The target was the bacterial addiction module antidote protein of the HigA family.

Target sequence: MATSGLISRDDLDEGRVDLSEEDSGERLSPVHPGEVLRHEFLGPLALTAHALALALRVPANRITTILAGQRAVTAETALRLARHFGTSPGFWLNLQKAYELEVAEREAGARIRAEVLPRPAPTA

Starting minibinder sequence: QSEDMRLYLGKFGARYAKHELGTPLDNDDIRDIARALIGVTTSQRESTLQRAIESAVARQRRQ

Predicted structure:
Amino acid sequence: MATSGLISRDDLDEGRVDLSEEDSGERLSPVHPGEVLRHEFLGPLALTAHALALALRVPANRITTILAGQRAVTAETALRLARHFGTSPGFWLNLQKAYELEVAEREAGARIRAEVLPRPAPTA
Amino acid sequence: QSEDMRLYLGKFGARYAKHELGTPLDNDDIRDIARALIGVTTSQRESTLQRAIESAVARQRRQ
């Protein structure tokens, strides 16, 4: 299915990765913290969702629904993940916040910009 | 979803810098953040991401 989703060092060094700001975020699905958990933690550590749930002392469906992008990482879950993986709790909460902002921007951003004017800024 | 998670984390860094640190990052900064995460162990991902964001913010503020 996906072409791995991985970019190589060579692709980055040679500028072959499309990062156009005109299409920022619109060509990519918002990244749920569960994607980061799956691909950057569970995969490299060969850790199953079930094993993680046991380690965190939470029901397995909490972990599987987070991995599926169907459940938010709450502060309590962030504390458990941070303890287990050696991150801060803020790492997980910042990923969740970024996801929620991206979703909200896509669903309501144009309407918000039309309804709410910025407070005037000083001219240079 | 065909994009590398490290590219997604680079874009997360740009949003974070813009909204939390008041410093919009450009595509070169996003690329630099993504590059910094290639080959990083799971135990180092948070600290590496944090340092890459701070470095990109510092670069932009010098301009």

Nothing was measured experimentally; all structures and effects on binding were computed predictions.

## Mutant 1

Mutating binder arginine 15 to threonine improved predicted binding relative to the starting design. In helix 1, Arg15 had formed a salt bridge with target Glu102. Thr15 hydrogen-bonded to that glutamate and also packed against target Ala98, suggesting that a short, partly nonpolar side chain fitted better. Elsewhere, binder Arg6 and Leu9 gained packing while Met5 and Glu46 lost some. The mutation was carried forward.

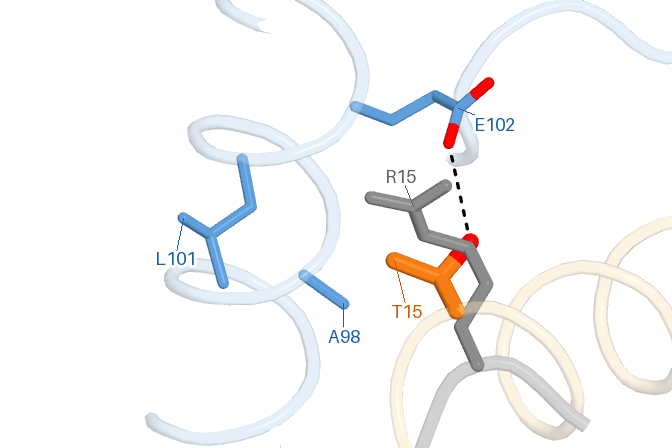
Arginine 15 (gray) to threonine (orange), with target Ala98, Leu101 and Glu102 in blue. The close-ups each come from a single predicted structure, whose polar contacts are dashed; the description keeps to bonds found in a majority of the models.

## Mutant 2

The model estimated that aspartate 4 to glutamate left binding about level with the best design so far. In helix 1, Asp4 had only grazed target Ile7. The binder shifted, and Glu4 brushed target Leu6, Ile7 and Ser8, apparently too lightly to matter. Asp4 was retained.

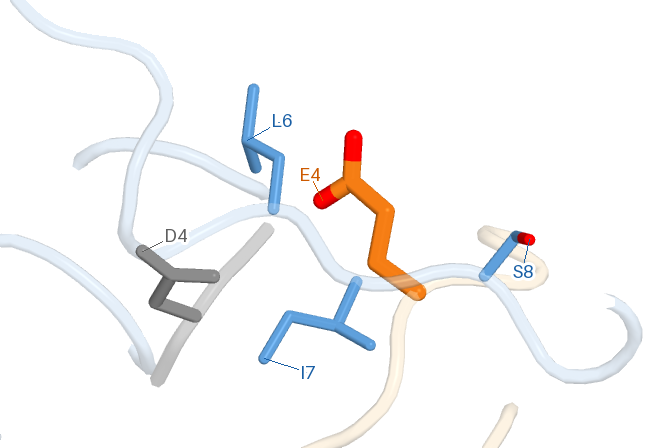
Aspartate 4 to glutamate, with target Leu6, Ile7 and Ser8.

## Mutant 3

With phenylalanine 12 changed to lysine, predicted affinity fell far below that of the best design so far. Phe12, in helix 1, had rested against target Asn94, Leu95 and Ala98, and the mutant could not be placed reliably. This largely nonpolar patch probably suited a ring better than a charged group that is costly to bury.

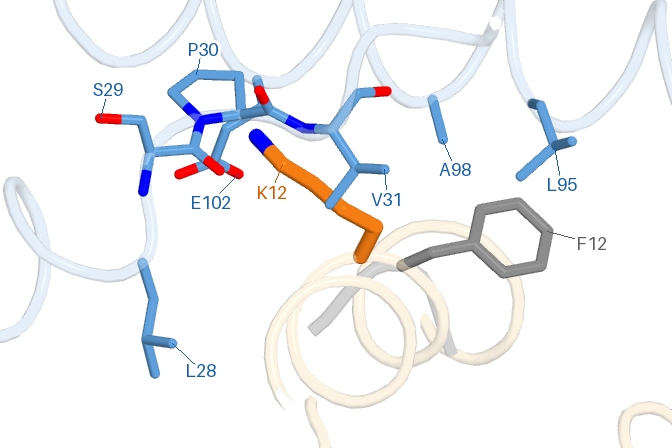
Phenylalanine 12 to lysine, overlaid on the earlier pose, with target Val31, Leu95 and Ala98.

## Mutant 4

Together, aspartate 4 to methionine and glutamate 46 to phenylalanine sharply lowered predicted affinity, leaving no dependable binding arrangement. Asp4 had made only glancing contact, whereas Glu46, in helix 3, had hydrogen-bonded to the backbone and side chain of target Ser88 and lain against Phe91. Phenylalanine cannot make those bonds, a plausible cause, although neither mutation was tested alone.

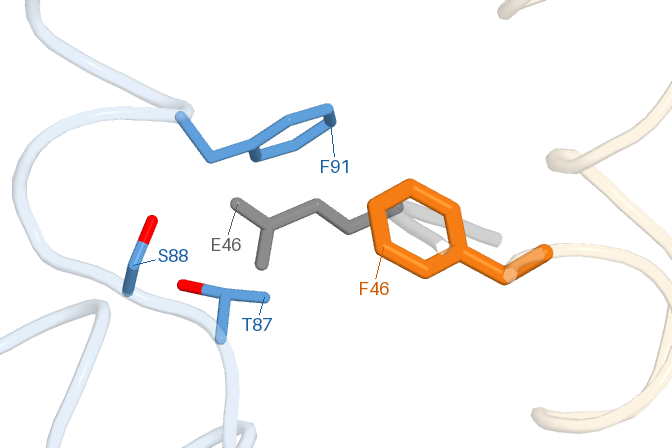
Glutamate 46 to phenylalanine, overlaid on the earlier pose, with target Thr87, Ser88 and Phe91.

## Mutant 5

For histidine 19 to isoleucine with isoleucine 38 to tryptophan, the prediction was much weaker binding than for the best design so far. His19, in helix 1, had touched target Leu101, and Ile38, in a loop, had touched target Arg9 and Leu12. The mutant's placement was uncertain, and either the branched isoleucine or the bulky tryptophan may have fitted poorly.

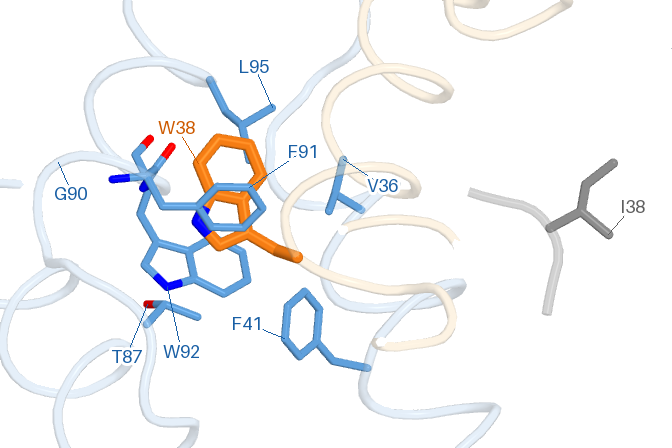
Isoleucine 38 to tryptophan, overlaid on the earlier pose, with target Phe41, Phe91 and Trp92.

## Mutant 6

The model estimated that tyrosine 16 to histidine greatly diminished binding. Tyr16, in helix 1, had packed against target Asn94. The smaller ring may have covered that surface less well, but no trustworthy complex emerged to confirm this.

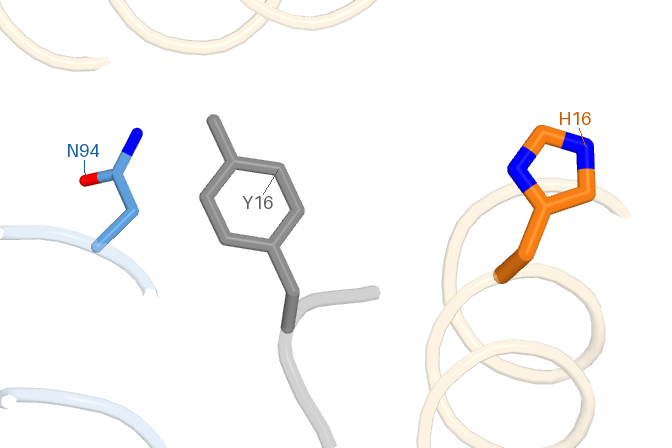
Tyrosine 16 to histidine, overlaid on the earlier pose, with target Asn94.

## Mutant 7

On mutation of leucine 7 to glutamine, computed affinity dropped steeply. Leu7, in helix 1, had made a hydrophobic contact with target Leu19. A polar amide was probably a poor substitute, and the model found no convincing position for the mutant.

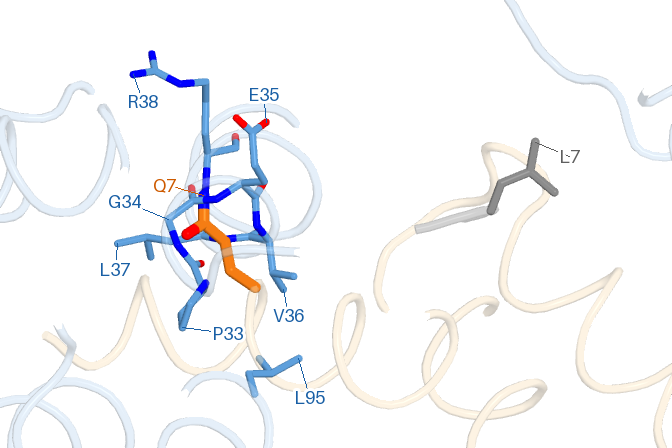
Leucine 7 to glutamine, overlaid on the earlier pose, with target Glu35, Val36 and Leu95.

## Mutant 8

Combining phenylalanine 12 to leucine with glutamate 46 to tyrosine greatly lowered expected affinity and left the complex poorly defined. Leucine offered less surface to target Asn94, Leu95 and Ala98, while tyrosine probably could not reproduce the hydrogen bonds to target Ser88. The two effects could not be separated.

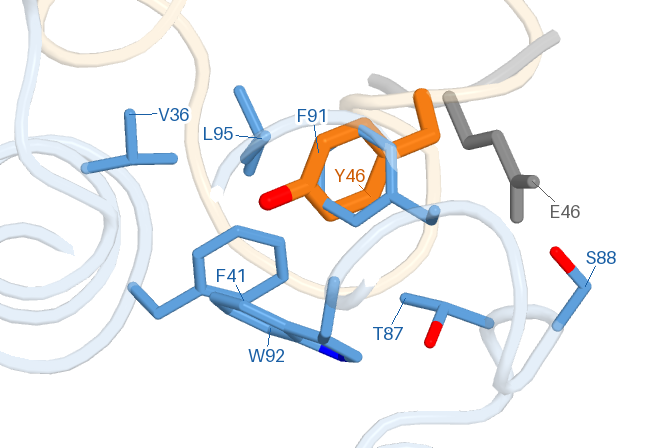
Glutamate 46 to tyrosine, overlaid on the earlier pose, with target Thr87, Ser88 and Phe91.

## Mutant 9

Serine 2 to glutamate greatly weakened predicted binding relative to the best design so far. Ser2, in the N-terminal loop, had no persistent target contact, and the mutant could not be docked with confidence. The contacts did not explain this result.

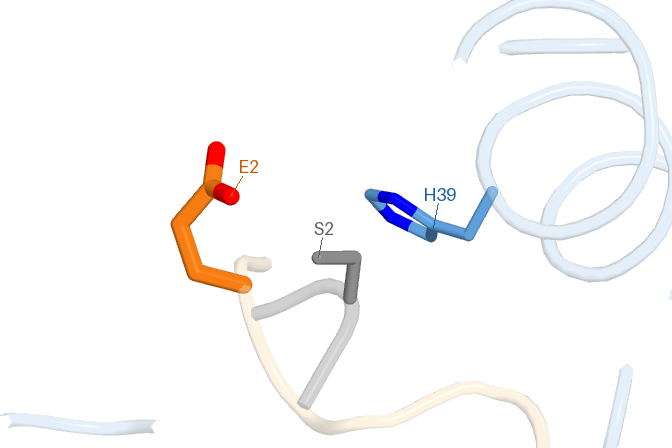
Serine 2 to glutamate, overlaid on the earlier pose, with target His39.

## Mutant 10

By the model's estimate, tyrosine 16 to isoleucine severely diminished binding, with no reliable placement. Isoleucine is hydrophobic but lacks the broad ring and hydroxyl of tyrosine, so nonpolar character alone seemed insufficient against target Asn94.

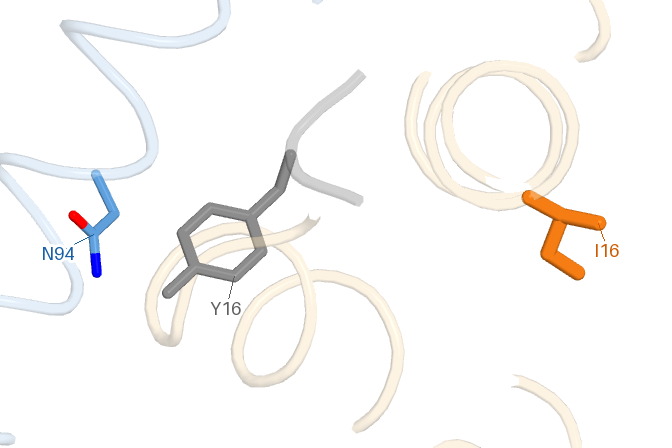
Tyrosine 16 to isoleucine, overlaid on the earlier pose, with target Asn94.

## Mutant 11

Under tyrosine 16 to lysine and arginine 45 to glutamate, predicted affinity went down sharply and the binder's position became uncertain. Arg45, in helix 3, had formed a salt bridge with target Glu40 and a hydrogen bond to its backbone. Reversing the charge probably introduced repulsion, although losing the tyrosine against target Asn94 might have been enough.

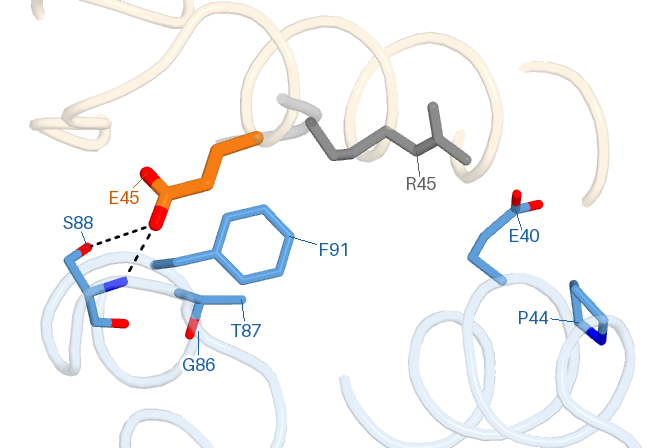
Arginine 45 to glutamate, with target Glu40, Pro44 and Phe91.

## Mutant 12

Tyrosine 16 to aspartate lowered modelled affinity by a wide margin and yielded no credible complex. Like histidine and isoleucine, aspartate is smaller than tyrosine, consistent with a need for a large, flat side chain against target Asn94.

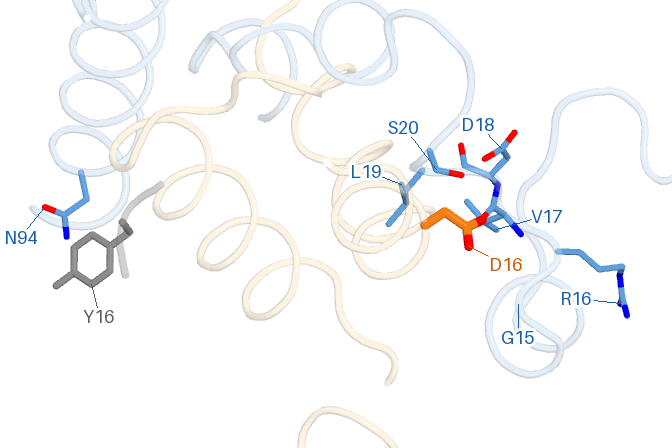
Tyrosine 16 to aspartate, overlaid on the earlier pose, with target Asp18, Leu19 and Asn94.

## Mutant 13

Tyrosine 8 to lysine greatly improved predicted binding relative to the best design so far, which was still mutant 1. Tyr8, in helix 1, had packed against target Val31. Lys8 kept that contact and added a hydrogen bond to target Ser29 and a salt bridge with Glu35, so its hydrocarbon stem and charged tip appeared to suit this mixed surface.

The binder also shifted. Its Thr42 gained a hydrogen bond to the backbone of target Glu40, its Arg6 lost contact with that glutamate, and its Leu9 left target Val36. The mutation was carried forward.

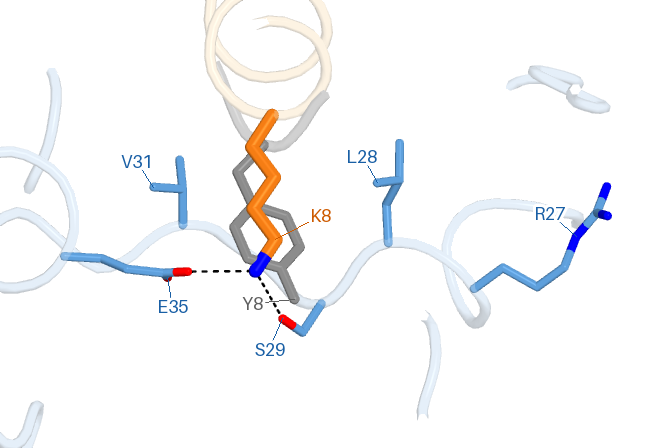
Tyrosine 8 to lysine, with target Ser29, Val31 and Glu35.

## Mutant 14

The model estimated that glutamine 1 to arginine diminished binding far below that of mutant 13. The binder's terminal Gln1 had made no lasting target contact, and the new complex was ill defined, leaving the loss unexplained.

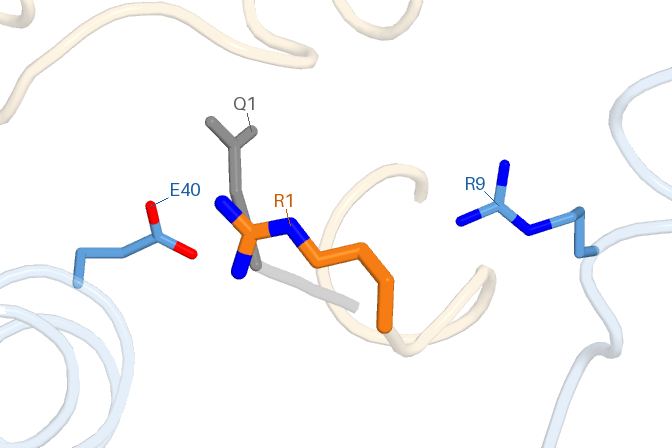
Glutamine 1 to arginine, overlaid on the earlier pose, with target Arg9 and Glu40.

## Mutant 15

With arginine 6 to aspartate and leucine 7 to phenylalanine, both in helix 1, predicted affinity fell steeply and no reliable arrangement was found. Arg6 no longer had a stable partner, but Leu7 had nestled among target Ile7, Leu19 and Leu28. The larger ring may have crowded these residues, or the aspartate may have repelled target Glu40; neither effect was isolated.

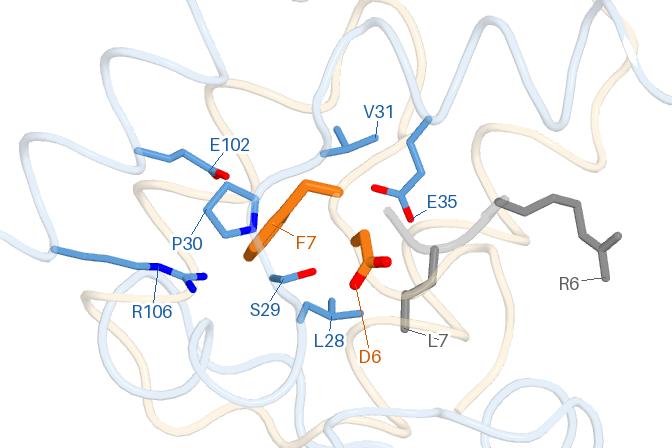
Arginine 6 to aspartate and leucine 7 to phenylalanine, overlaid on the earlier pose, with target Leu28, Val31 and Glu35.

## Mutant 16

Histidine 19 to tryptophan greatly lowered computed affinity, and the binder could not be positioned with confidence. His19 had leaned on target Leu101. The site may prefer a compact, polar ring, which would also fit the result for isoleucine in mutant 5.

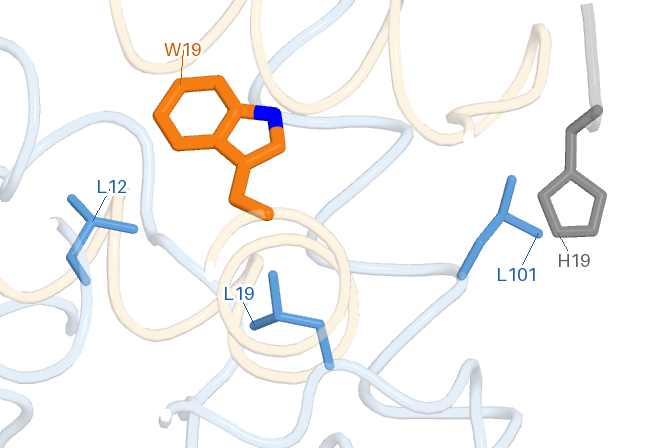
Histidine 19 to tryptophan, overlaid on the earlier pose, with target Leu12, Leu19 and Leu101.

## Mutant 17

Lysine 11 to glutamine with arginine 45 to leucine improved predicted binding relative to the best design so far. Lys11, in helix 1, had formed a salt bridge with target Glu102 but lay near the like-charged Arg106. Neutral Gln11 instead hydrogen-bonded to the backbone of target Leu28 and Ser29.

Binder Leu45 gave up the arginine's salt bridge and hydrogen bond to target Glu40, but kept packing there and reached target Phe41 and Phe91. The binder shifted, adding packing of its Gln1 against target Glu40 and its Lys8 against target Glu35. Reduced repulsion and greater hydrophobic burial may both have helped, but neither mutation could be credited alone. Both were kept.

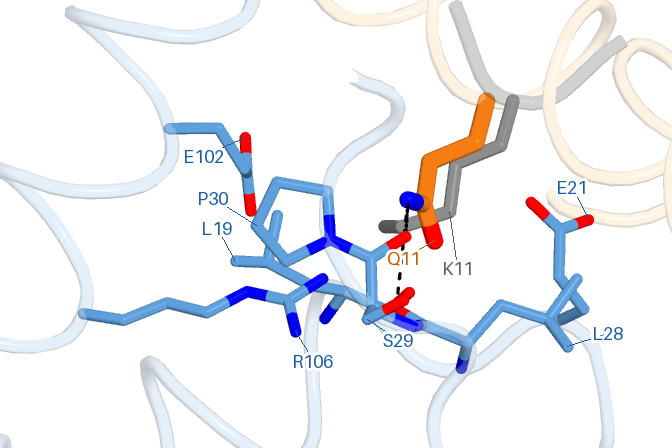
Lysine 11 to glutamine, with target Leu28, Ser29, Glu102 and Arg106.

## What the predictions favored

Mutant 17 ranked best overall, with predicted binding far better than the starting design's. It combined tyrosine 8 to lysine, lysine 11 to glutamine, arginine 15 to threonine and arginine 45 to leucine.

Final sequence: QSEDMRLKLGQFGATYAKHELGTPLDNDDIRDIARALIGVTTSQLESTLQRAIESAVARQRRQ

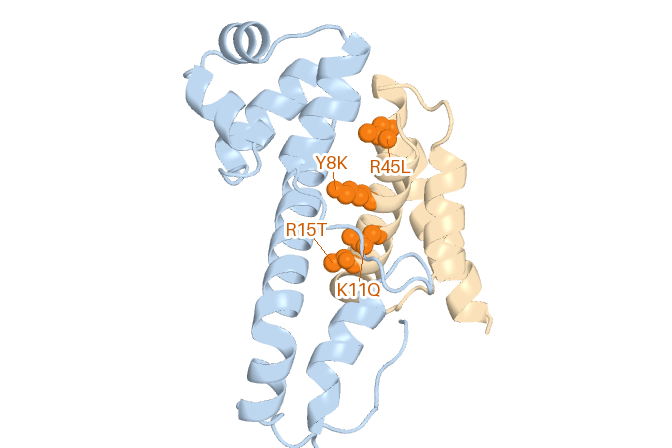
The final complex, with the target pale blue, the binder pale orange and side chains differing from the start as orange spheres.

Binder helices 1 and 3 carried the confidently modelled interface. In helix 1, the predictions favored a long cation at position 8 for target Glu35, a neutral amide at 11 for the target's loop backbone, and a small hydroxyl side chain at 15 for target Ala98 and Glu102. They also favored the rings of Phe12, Tyr16 and His19 along the target surface from Asn94 to Leu101. Binder Met5 and Leu9 packed around target Glu40, and binder Glu20 paired with target Lys97.

In helix 3, the preferred design set Thr42 and a hydrophobic Leu45 against the patch formed by target Phe41 and Phe91, with Glu46 accepting hydrogen bonds from target Ser88. Evidence at binder positions 11, 45 and 46 came only from paired mutations.

The predictions argued against lysine at binder position 12, smaller residues at 16, tryptophan at 19 and glutamine at 7, and less certainly against an acid at 45 or aromatics at 46. Arginine at 1 and glutamate at 2 were also disfavored, so positions without steady contacts were not necessarily safe to change.